Target, a single-stranded DNA-binding protein from Actinomycetes: MAGETVITIAGNLVDDPELRFTPAGAAVARFRVASTPRTFDRQTNEWRDGEPLFLNCSAWRRLAENTAESLTRGTRVIVTGRLKQRTYDDREGNKRTAYELDAEEIGPSLKSATATVTKNGRNNAQQPTHEPATDPWANSLQQPQYAAEPPF

Starting binder, a 64-residue minibinder: SGLSLEELERIAHEEYVAEKMRRMTALAAAGGSPEELERLDARLWEQFFDRLREIAAEYYAANQ

This is the structural model for those sequences.
Amino acid sequence: MAGETVITIAGNLVDDPELRFTPAGAAVARFRVASTPRTFDRQTNEWRDGEPLFLNCSAWRRLAENTAESLTRGTRVIVTGRLKQRTYDDREGNKRTAYELDAEEIGPSLKSATATVTKNGRNNAQQPTHEPATDPWANSLQQPQYAAEPPF
Amino acid sequence: SGLSLEELERIAHEEYVAEKMRRMTALAAAGGSPEELERLDARLWEQFFDRLREIAAEYYAANQ
Repeated sequence: MAGETVITIAGNLVDDPELRFTPAGAAVARFRVASTPRTFDRQTNEWRDGEPLFLNCSAWRRLAENTAESLTRGTRVIVTGRLKQRTYDDREGNKRTAYELDAEEIGPSLKSATATVTKNGRNNAQQPTHEPATDPWANSLQQPQYAAEPPF
Repeated sequence: SGLSLEELERIAHEEYVAEKMRRMTALAAAGGSPEELERLDARLWEQFFDRLREIAAEYYAANQ
């Protein structure tokens, strides 16, 4: 969909990602990120934790599988995705807003950790669906070789 | 409808997210304990997969 709001959040996984598969075999993972800013307290001359921001996230397909395999509770992560908003009425009739992040990219933060990267195989693990219509975003797996390091 | 299975799954997921936010916020505002919140969250997650099973059954029946 066009016009979606893309954000990036860095924080720690609250729990291990939960991974499940749809009846059609698509992976879905959910996880929660806690982003805790630090602020300088002028009265004590020290840094302190501010209020955490919690954001529920979902990932699909290969990203979901890799997330569940790679990241665990407490891991600091960087997540970029499409922010989804829902408005609802609370029991007093006041409008409230809830958010969830549809993850597009997820990675471990290397701020205080190292990582070993293992590439997935060239083929996706999923069978292509034979439903008609060419999915335009299915071609995102055919990135041009232009991503190769430029000669200059 | 003429939607693909993937589109139906994405719609079901968005509906689940909206319902989860509504139900969890209402329970928290009503003084729900952490255990009650966790139980509701788990139930809603399972209901999402029940819905996906229904969608798949209907989709494949229509494409026999």

The site lies mostly on the target's strands. It offers the aromatic rings of Trp60 and Tyr88, basic side chains including Arg20, Arg30, Lys84 and Arg86, and the acidic Glu100 and Asp102, with a loop bearing Pro23 and Ala24. The binder's first helix runs across much of this surface, while its second meets the target around Arg20, Pro23 and Arg30.

Every structure and outcome here comes from a predictive model, and no binding has been measured. Each round alters the best binder so far, the incumbent, and is judged against it.

What does p.Glu9Val do in the binder's first helix?

Prediction: The modelled interface deteriorates. Glu9 rests against target Thr22 and Trp60 and hydrogen-bonds to Thr22. Valine still touches both, but its hydrocarbon side chain cannot form that bond, which probably contributes to the decline. The starting design remains the incumbent.

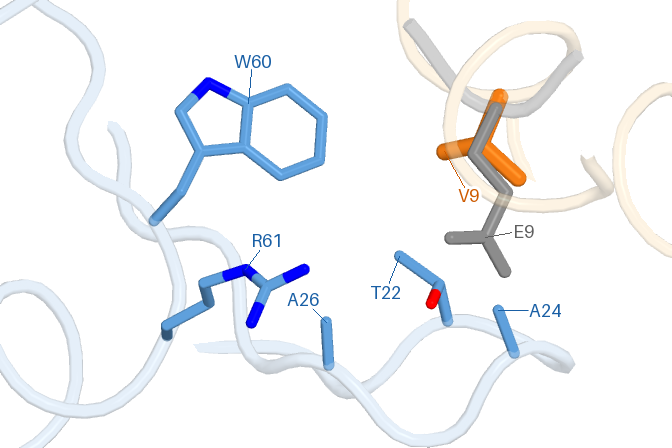
Binder p.Glu9Val near target Thr22, Ala24 and Trp60, with the old side chain in gray, the new one in orange and target residues in blue. Each close-up shows one of several predicted models, with close polar atoms joined by dashes; only those that persist from model to model count as bonds in the text.

How does the binder respond to p.His13Gln, one turn further along?

Prediction: Binding is predicted to be far weaker. His13 lies against target Trp60 and hydrogen-bonds to target Ser58, whereas the glutamine variant cannot be placed reliably on the target. Glutamine can form hydrogen bonds but has no ring, so the fit against tryptophan may be what is missing. His13 stays.

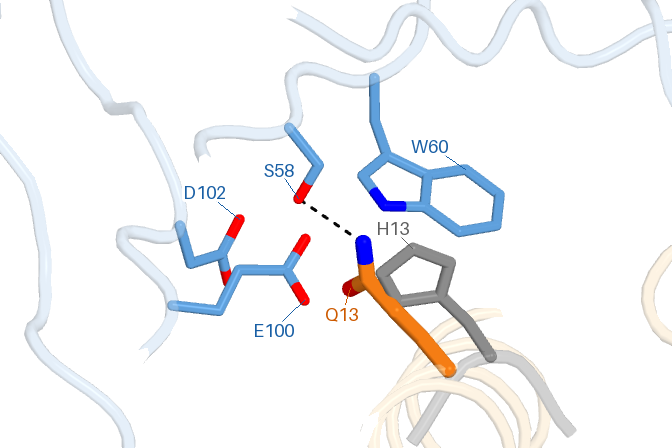
Binder p.His13Gln with target Ser58, Trp60, Glu100 and Asp102.

What follows from p.Met21Arg, later in the same helix?

Prediction: The variant is greatly inferior by the score. Met21 touches target Ala98, and arginine keeps that contact while also reaching target Tyr88. The contacts alone do not explain the drop, though a long, positive side chain may be poorly suited to this already basic region. The substitution is discarded.

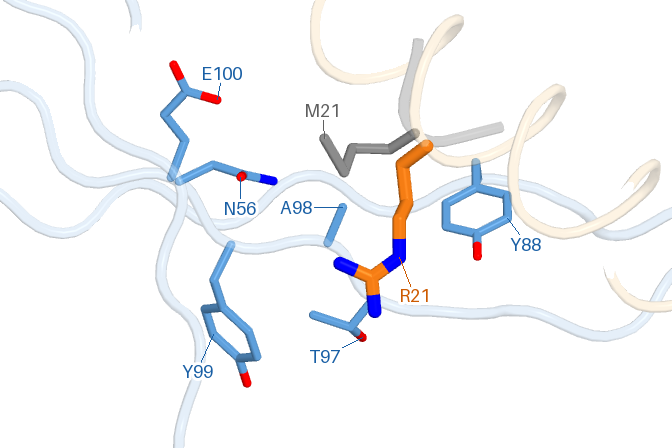
Binder p.Met21Arg among target Tyr88, Ala98 and Glu100.

What is the effect of p.Ala29Leu, near the end of the first helix?

Prediction: The substitution is predicted to weaken binding. Ala29 makes a backbone hydrogen bond to target Arg91, while leucine finds no lasting partner. The salt bridge from binder Glu14 to target Lys84 also disappears. The added bulk may disturb how the helix sits, and alanine is retained.

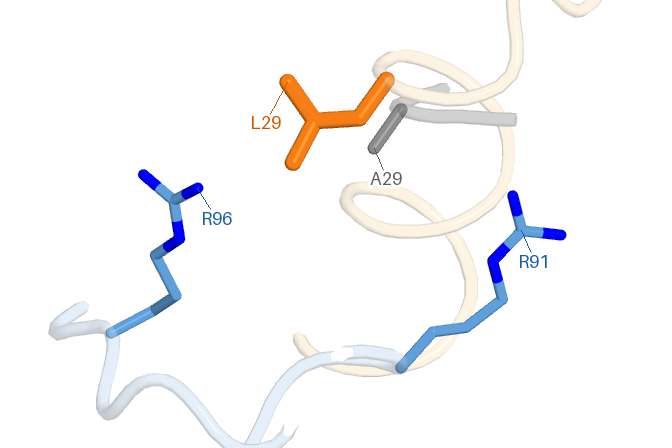
Binder p.Ala29Leu beside target Arg91 and Arg96.

How does p.Arg10Tyr fare in the first helix?

Prediction: Predicted binding is weaker. Arg10 sits close to target Arg82, a pairing of positive charges. Tyrosine removes that pairing and hydrogen-bonds to target Lys84. Both changes look helpful, so the contacts leave the result unexplained. The incumbent keeps Arg10.

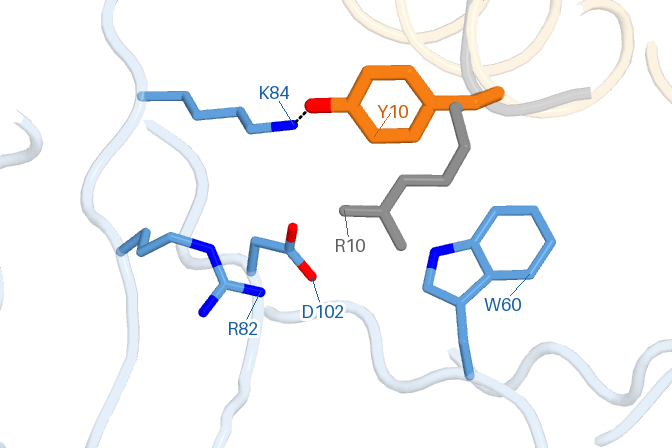
Binder p.Arg10Tyr with target Trp60, Arg82, Lys84 and Asp102.

What happens when p.Glu14Asp shortens an acidic side chain?

Prediction: The score is essentially unchanged. Glu14 forms salt bridges with target Lys84 and Arg86 and lies against the latter, but is also near the negative target Asp102. Aspartate only grazes Lys84. Lost attraction may be offset by reduced repulsion, or the bridges may simply contribute little. The incumbent stands.

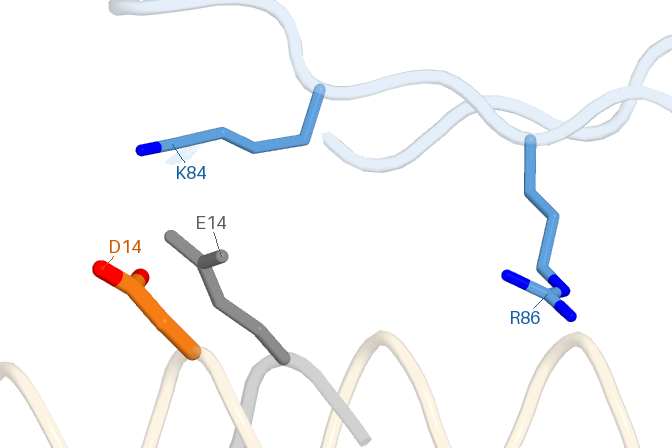
Binder p.Glu14Asp facing target Lys84 and Arg86.

What comes of combining p.Val17Tyr and p.Thr25Val?

Prediction: The modelled interface deteriorates sharply. Val17 touches target Glu100, and the larger tyrosine extends to Lys84 and Asp102 as well. Valine at binder position 25 still meets target Tyr88 but lacks threonine's hydrogen bond to it.

The binder also shifts, breaking the hydrogen bonds from its His13 to target Ser58 and from its Tyr16 to target Arg30. Crowding by the new ring is plausible, but the two substitutions cannot be judged separately. Neither is kept.

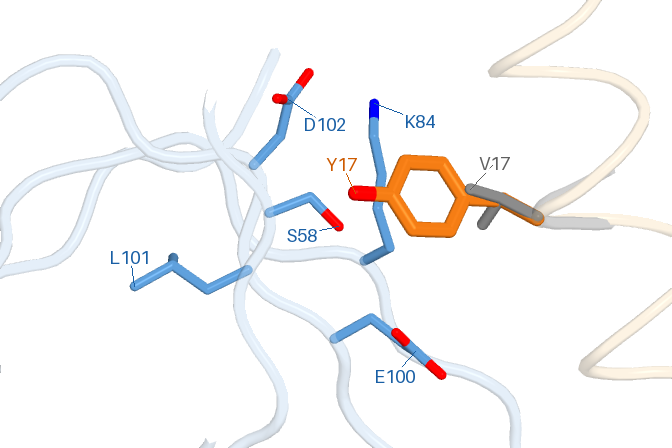
Binder p.Val17Tyr near target Lys84, Glu100 and Asp102, with the old binder laid onto the new pose.

What does p.Arg10His make of position 10?

Prediction: Predicted binding stays about level. Histidine ends the like-charge pairing with target Arg82 and settles against target Trp60, while binder Glu9 gains a hydrogen bond to the backbone of target Ala24. As with tyrosine, removing the positive charge brings no benefit, suggesting that the repulsion costs little. The starting design is still the incumbent.

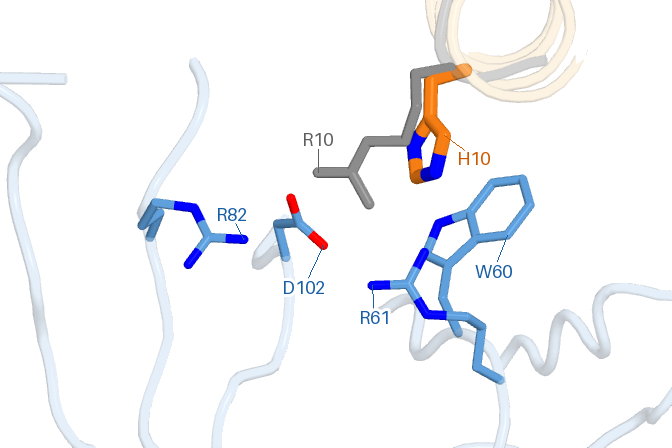
Binder p.Arg10His with target Trp60, Arg82 and Asp102.

How does p.Met21Asp affect the first helix's contact with the target?

Prediction: The variant is superior by the score. Aspartate preserves methionine's contact with target Ala98 and adds packing and hydrogen bonding to target Tyr88, including a backbone interaction. Binder Thr25 gives up its hold on Tyr88, and binder Trp45 gains a hydrogen bond to target Glu18.

Arginine also reached Tyr88, but without hydrogen bonding, so a short acceptor seems the better match here. The Asp21 design becomes the incumbent.

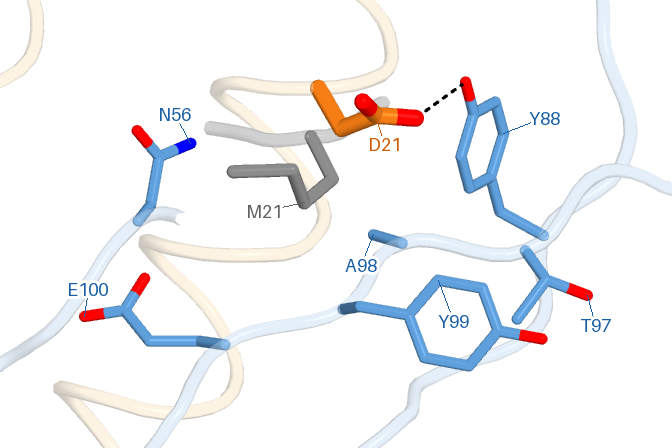
Binder p.Met21Asp among target Tyr88, Ala98 and Glu100.

What do p.Asp41Glu and p.Glu46Lys do in the second helix?

Prediction: Together they are predicted to weaken binding greatly. The longer acid at binder position 41 keeps the salt bridge to target Arg30 and adds one to Arg32. At position 46, lysine replaces a salt bridge to target Arg20 with a glancing contact. Reversing the charge beside an arginine is the likelier cause, although it is not tested alone. Both are dropped.

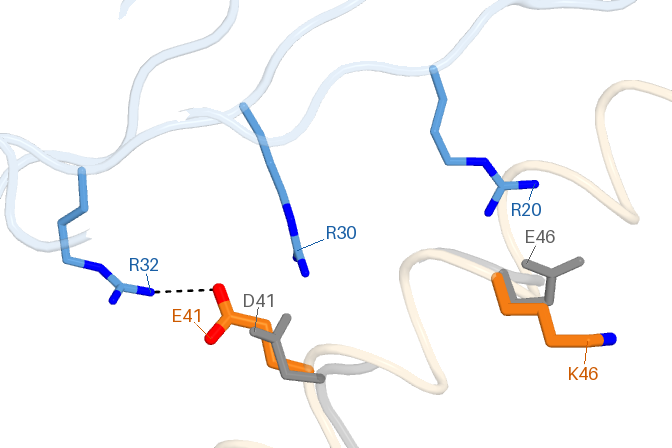
Binder p.Asp41Glu and p.Glu46Lys with target Arg20, Arg30 and Arg32.

What happens when p.Arg10Tyr is paired with p.Glu14Gln?

Prediction: The modelled interface improves. In the incumbent, Arg10 now touches target Trp60 and forms a salt bridge with target Asp102. Tyrosine lies against both and hydrogen-bonds to Asp102. Gln14 stays against target Arg86, with a hydrogen bond in place of glutamate's salt bridge. Binder His13 loses its bond to target Ser58.

Tyr10 alone was inferior in the starting design, so its value may depend on Gln14, Asp21 or both, and Gln14 has no separate test. The pair joins Asp21 in the new incumbent.

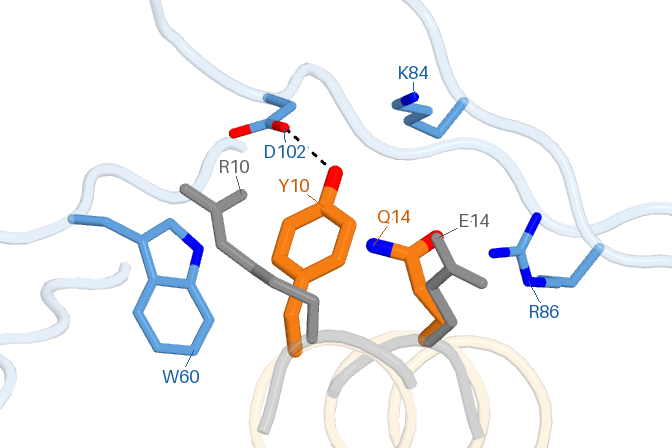
Binder p.Arg10Tyr and p.Glu14Gln with target Trp60, Lys84, Arg86 and Asp102.

What is the result of p.Ala18Tyr with p.Trp45Glu, one in each helix?

Prediction: Predicted binding is far weaker, and the model finds no dependable placement for the binder. In the incumbent, Ala18 touches target Arg86, while Trp45 covers target Arg20, Val28 and Arg30 and hydrogen-bonds to target Glu18. Glutamate cannot supply that broad surface, and tyrosine may be too large at position 18. Either could be responsible, and neither is carried forward.

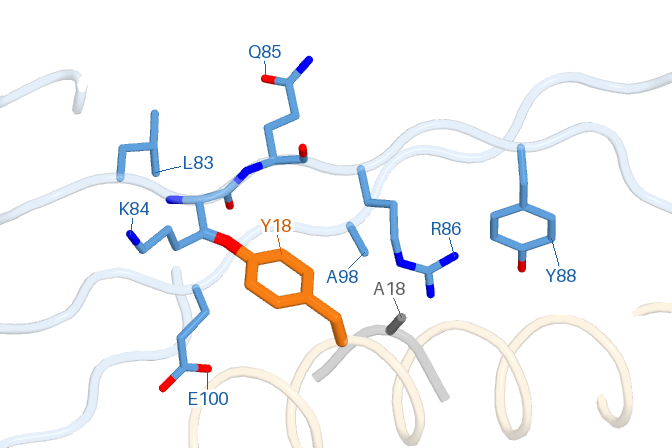
Binder p.Ala18Tyr near target Lys84, Arg86 and Tyr88.

How does p.His13Gln behave in the present incumbent?

Prediction: It is far inferior by the score, again with no trustworthy pose. This time His13 rests on target Trp60 without bonding to Ser58, so losing that hydrogen bond cannot account for both results. The ring's fit against tryptophan is the more consistent explanation. Histidine is kept.

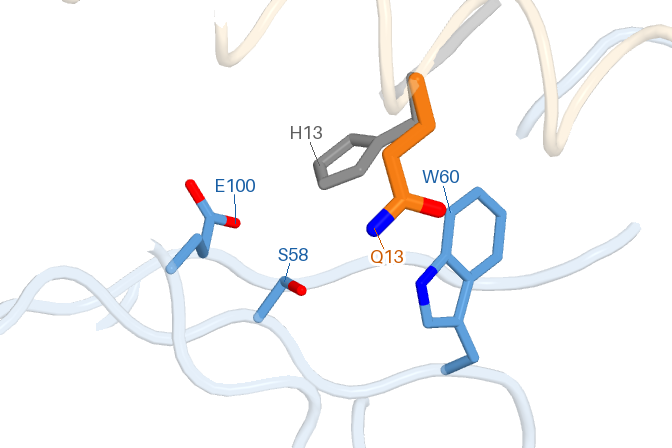
Binder p.His13Gln with target Ser58, Trp60 and Glu100, the variant laid onto the earlier design's pose.

What does p.Ala18Val do by itself?

Prediction: It is predicted to strengthen binding. Alanine touches only target Arg86, whereas valine also reaches target Tyr88. A small branched side chain appears to fill the space between them, adding nonpolar contact without costing any elsewhere. Val18 enters the incumbent.

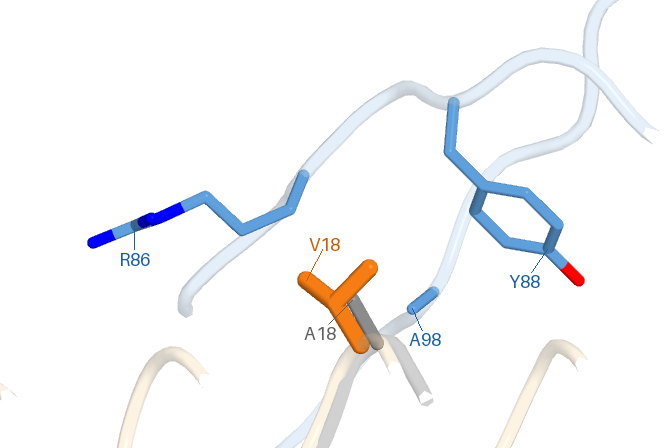
Binder p.Ala18Val with target Arg86, Tyr88 and Ala98.

What changes when p.Glu9Gln swaps an acid for its amide?

Prediction: Modelled binding is much weaker. Glu9 contacts target Thr22 and Ala24, hydrogen-bonding to the former and to the backbone of the latter. Glutamine keeps only the Thr22 interactions, and binder Phe49 loses touch with Thr22. Since valine was also inferior here, the carboxylate appears to suit this loop particularly well. Glu9 remains.

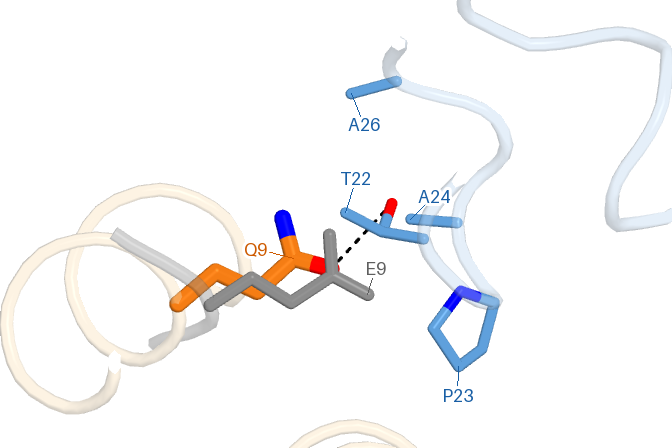
Binder p.Glu9Gln beside target Thr22, Pro23 and Ala24.

What is the outcome of p.Val17Ile together with p.Leu52Phe?

Prediction: The modelled interface deteriorates severely. Both larger side chains keep their partners, target Glu100 for position 17 and target Thr22 and Pro23 for position 52. Binder His13 regains its bond to target Ser58, but binder Gln14 no longer packs against target Arg86, and binder Asp21 loses its backbone bond to target Tyr88. Extra bulk at either position may unsettle the first helix. The incumbent is unchanged.

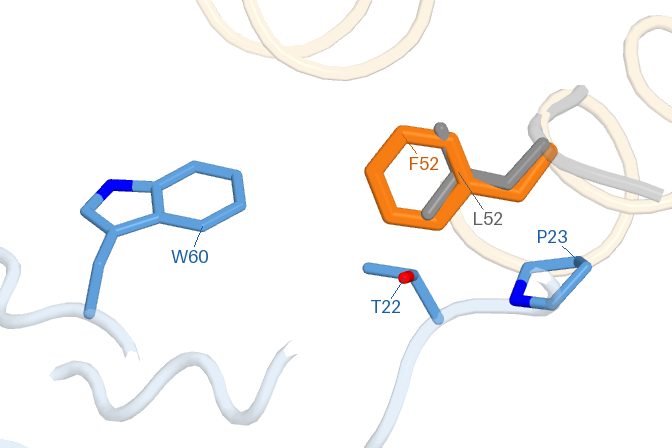
Binder p.Leu52Phe with target Thr22, Pro23 and Trp60.

The best design overall carries p.Arg10Tyr, p.Glu14Gln, p.Ala18Val and p.Met21Asp. It is far superior to the start by the score, and its interface is predicted with confidence.

Final binder: SGLSLEELEYIAHQEYVVEKDRRMTALAAAGGSPEELERLDARLWEQFFDRLREIAAEYYAANQ

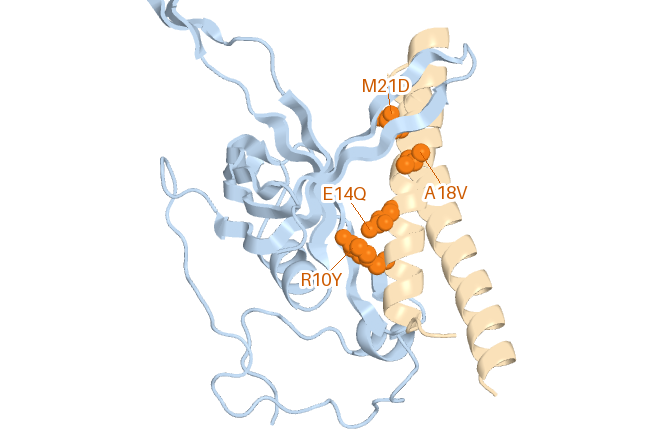
The whole final complex, with the target in pale blue, the binder in pale orange and side chains that differ from the start as orange spheres.

On the binder's first helix, the predictions favor a carboxylate at position 9 for target Thr22 and Ala24, and a histidine ring at 13 against target Trp60. Around target Arg86 and Tyr88, they favor a compact nonpolar valine at 18 and a short, hydrogen-bonding aspartate at 21. Tyr10 and Gln14, reaching target Asp102 and Arg86, are supported as a pair alongside Asp21.

On the second helix, the preferred model keeps Trp45 and Phe49 over target Arg20 and Val28, Leu52 against target Pro23, and the acids Asp41 and Glu46 opposite target Arg30 and Arg20. The evidence here is less direct, since this helix is altered only in paired substitutions.

The predictions argue against valine or glutamine at binder position 9, glutamine at 13, arginine at 21 and leucine at 29. More tentatively, they discourage extra bulk at 17 or 52, tyrosine at 18, losing the ring at 45 and a positive charge at 46. In these models, a side chain's fit to its immediate neighbors appears to matter more than how many target residues it reaches.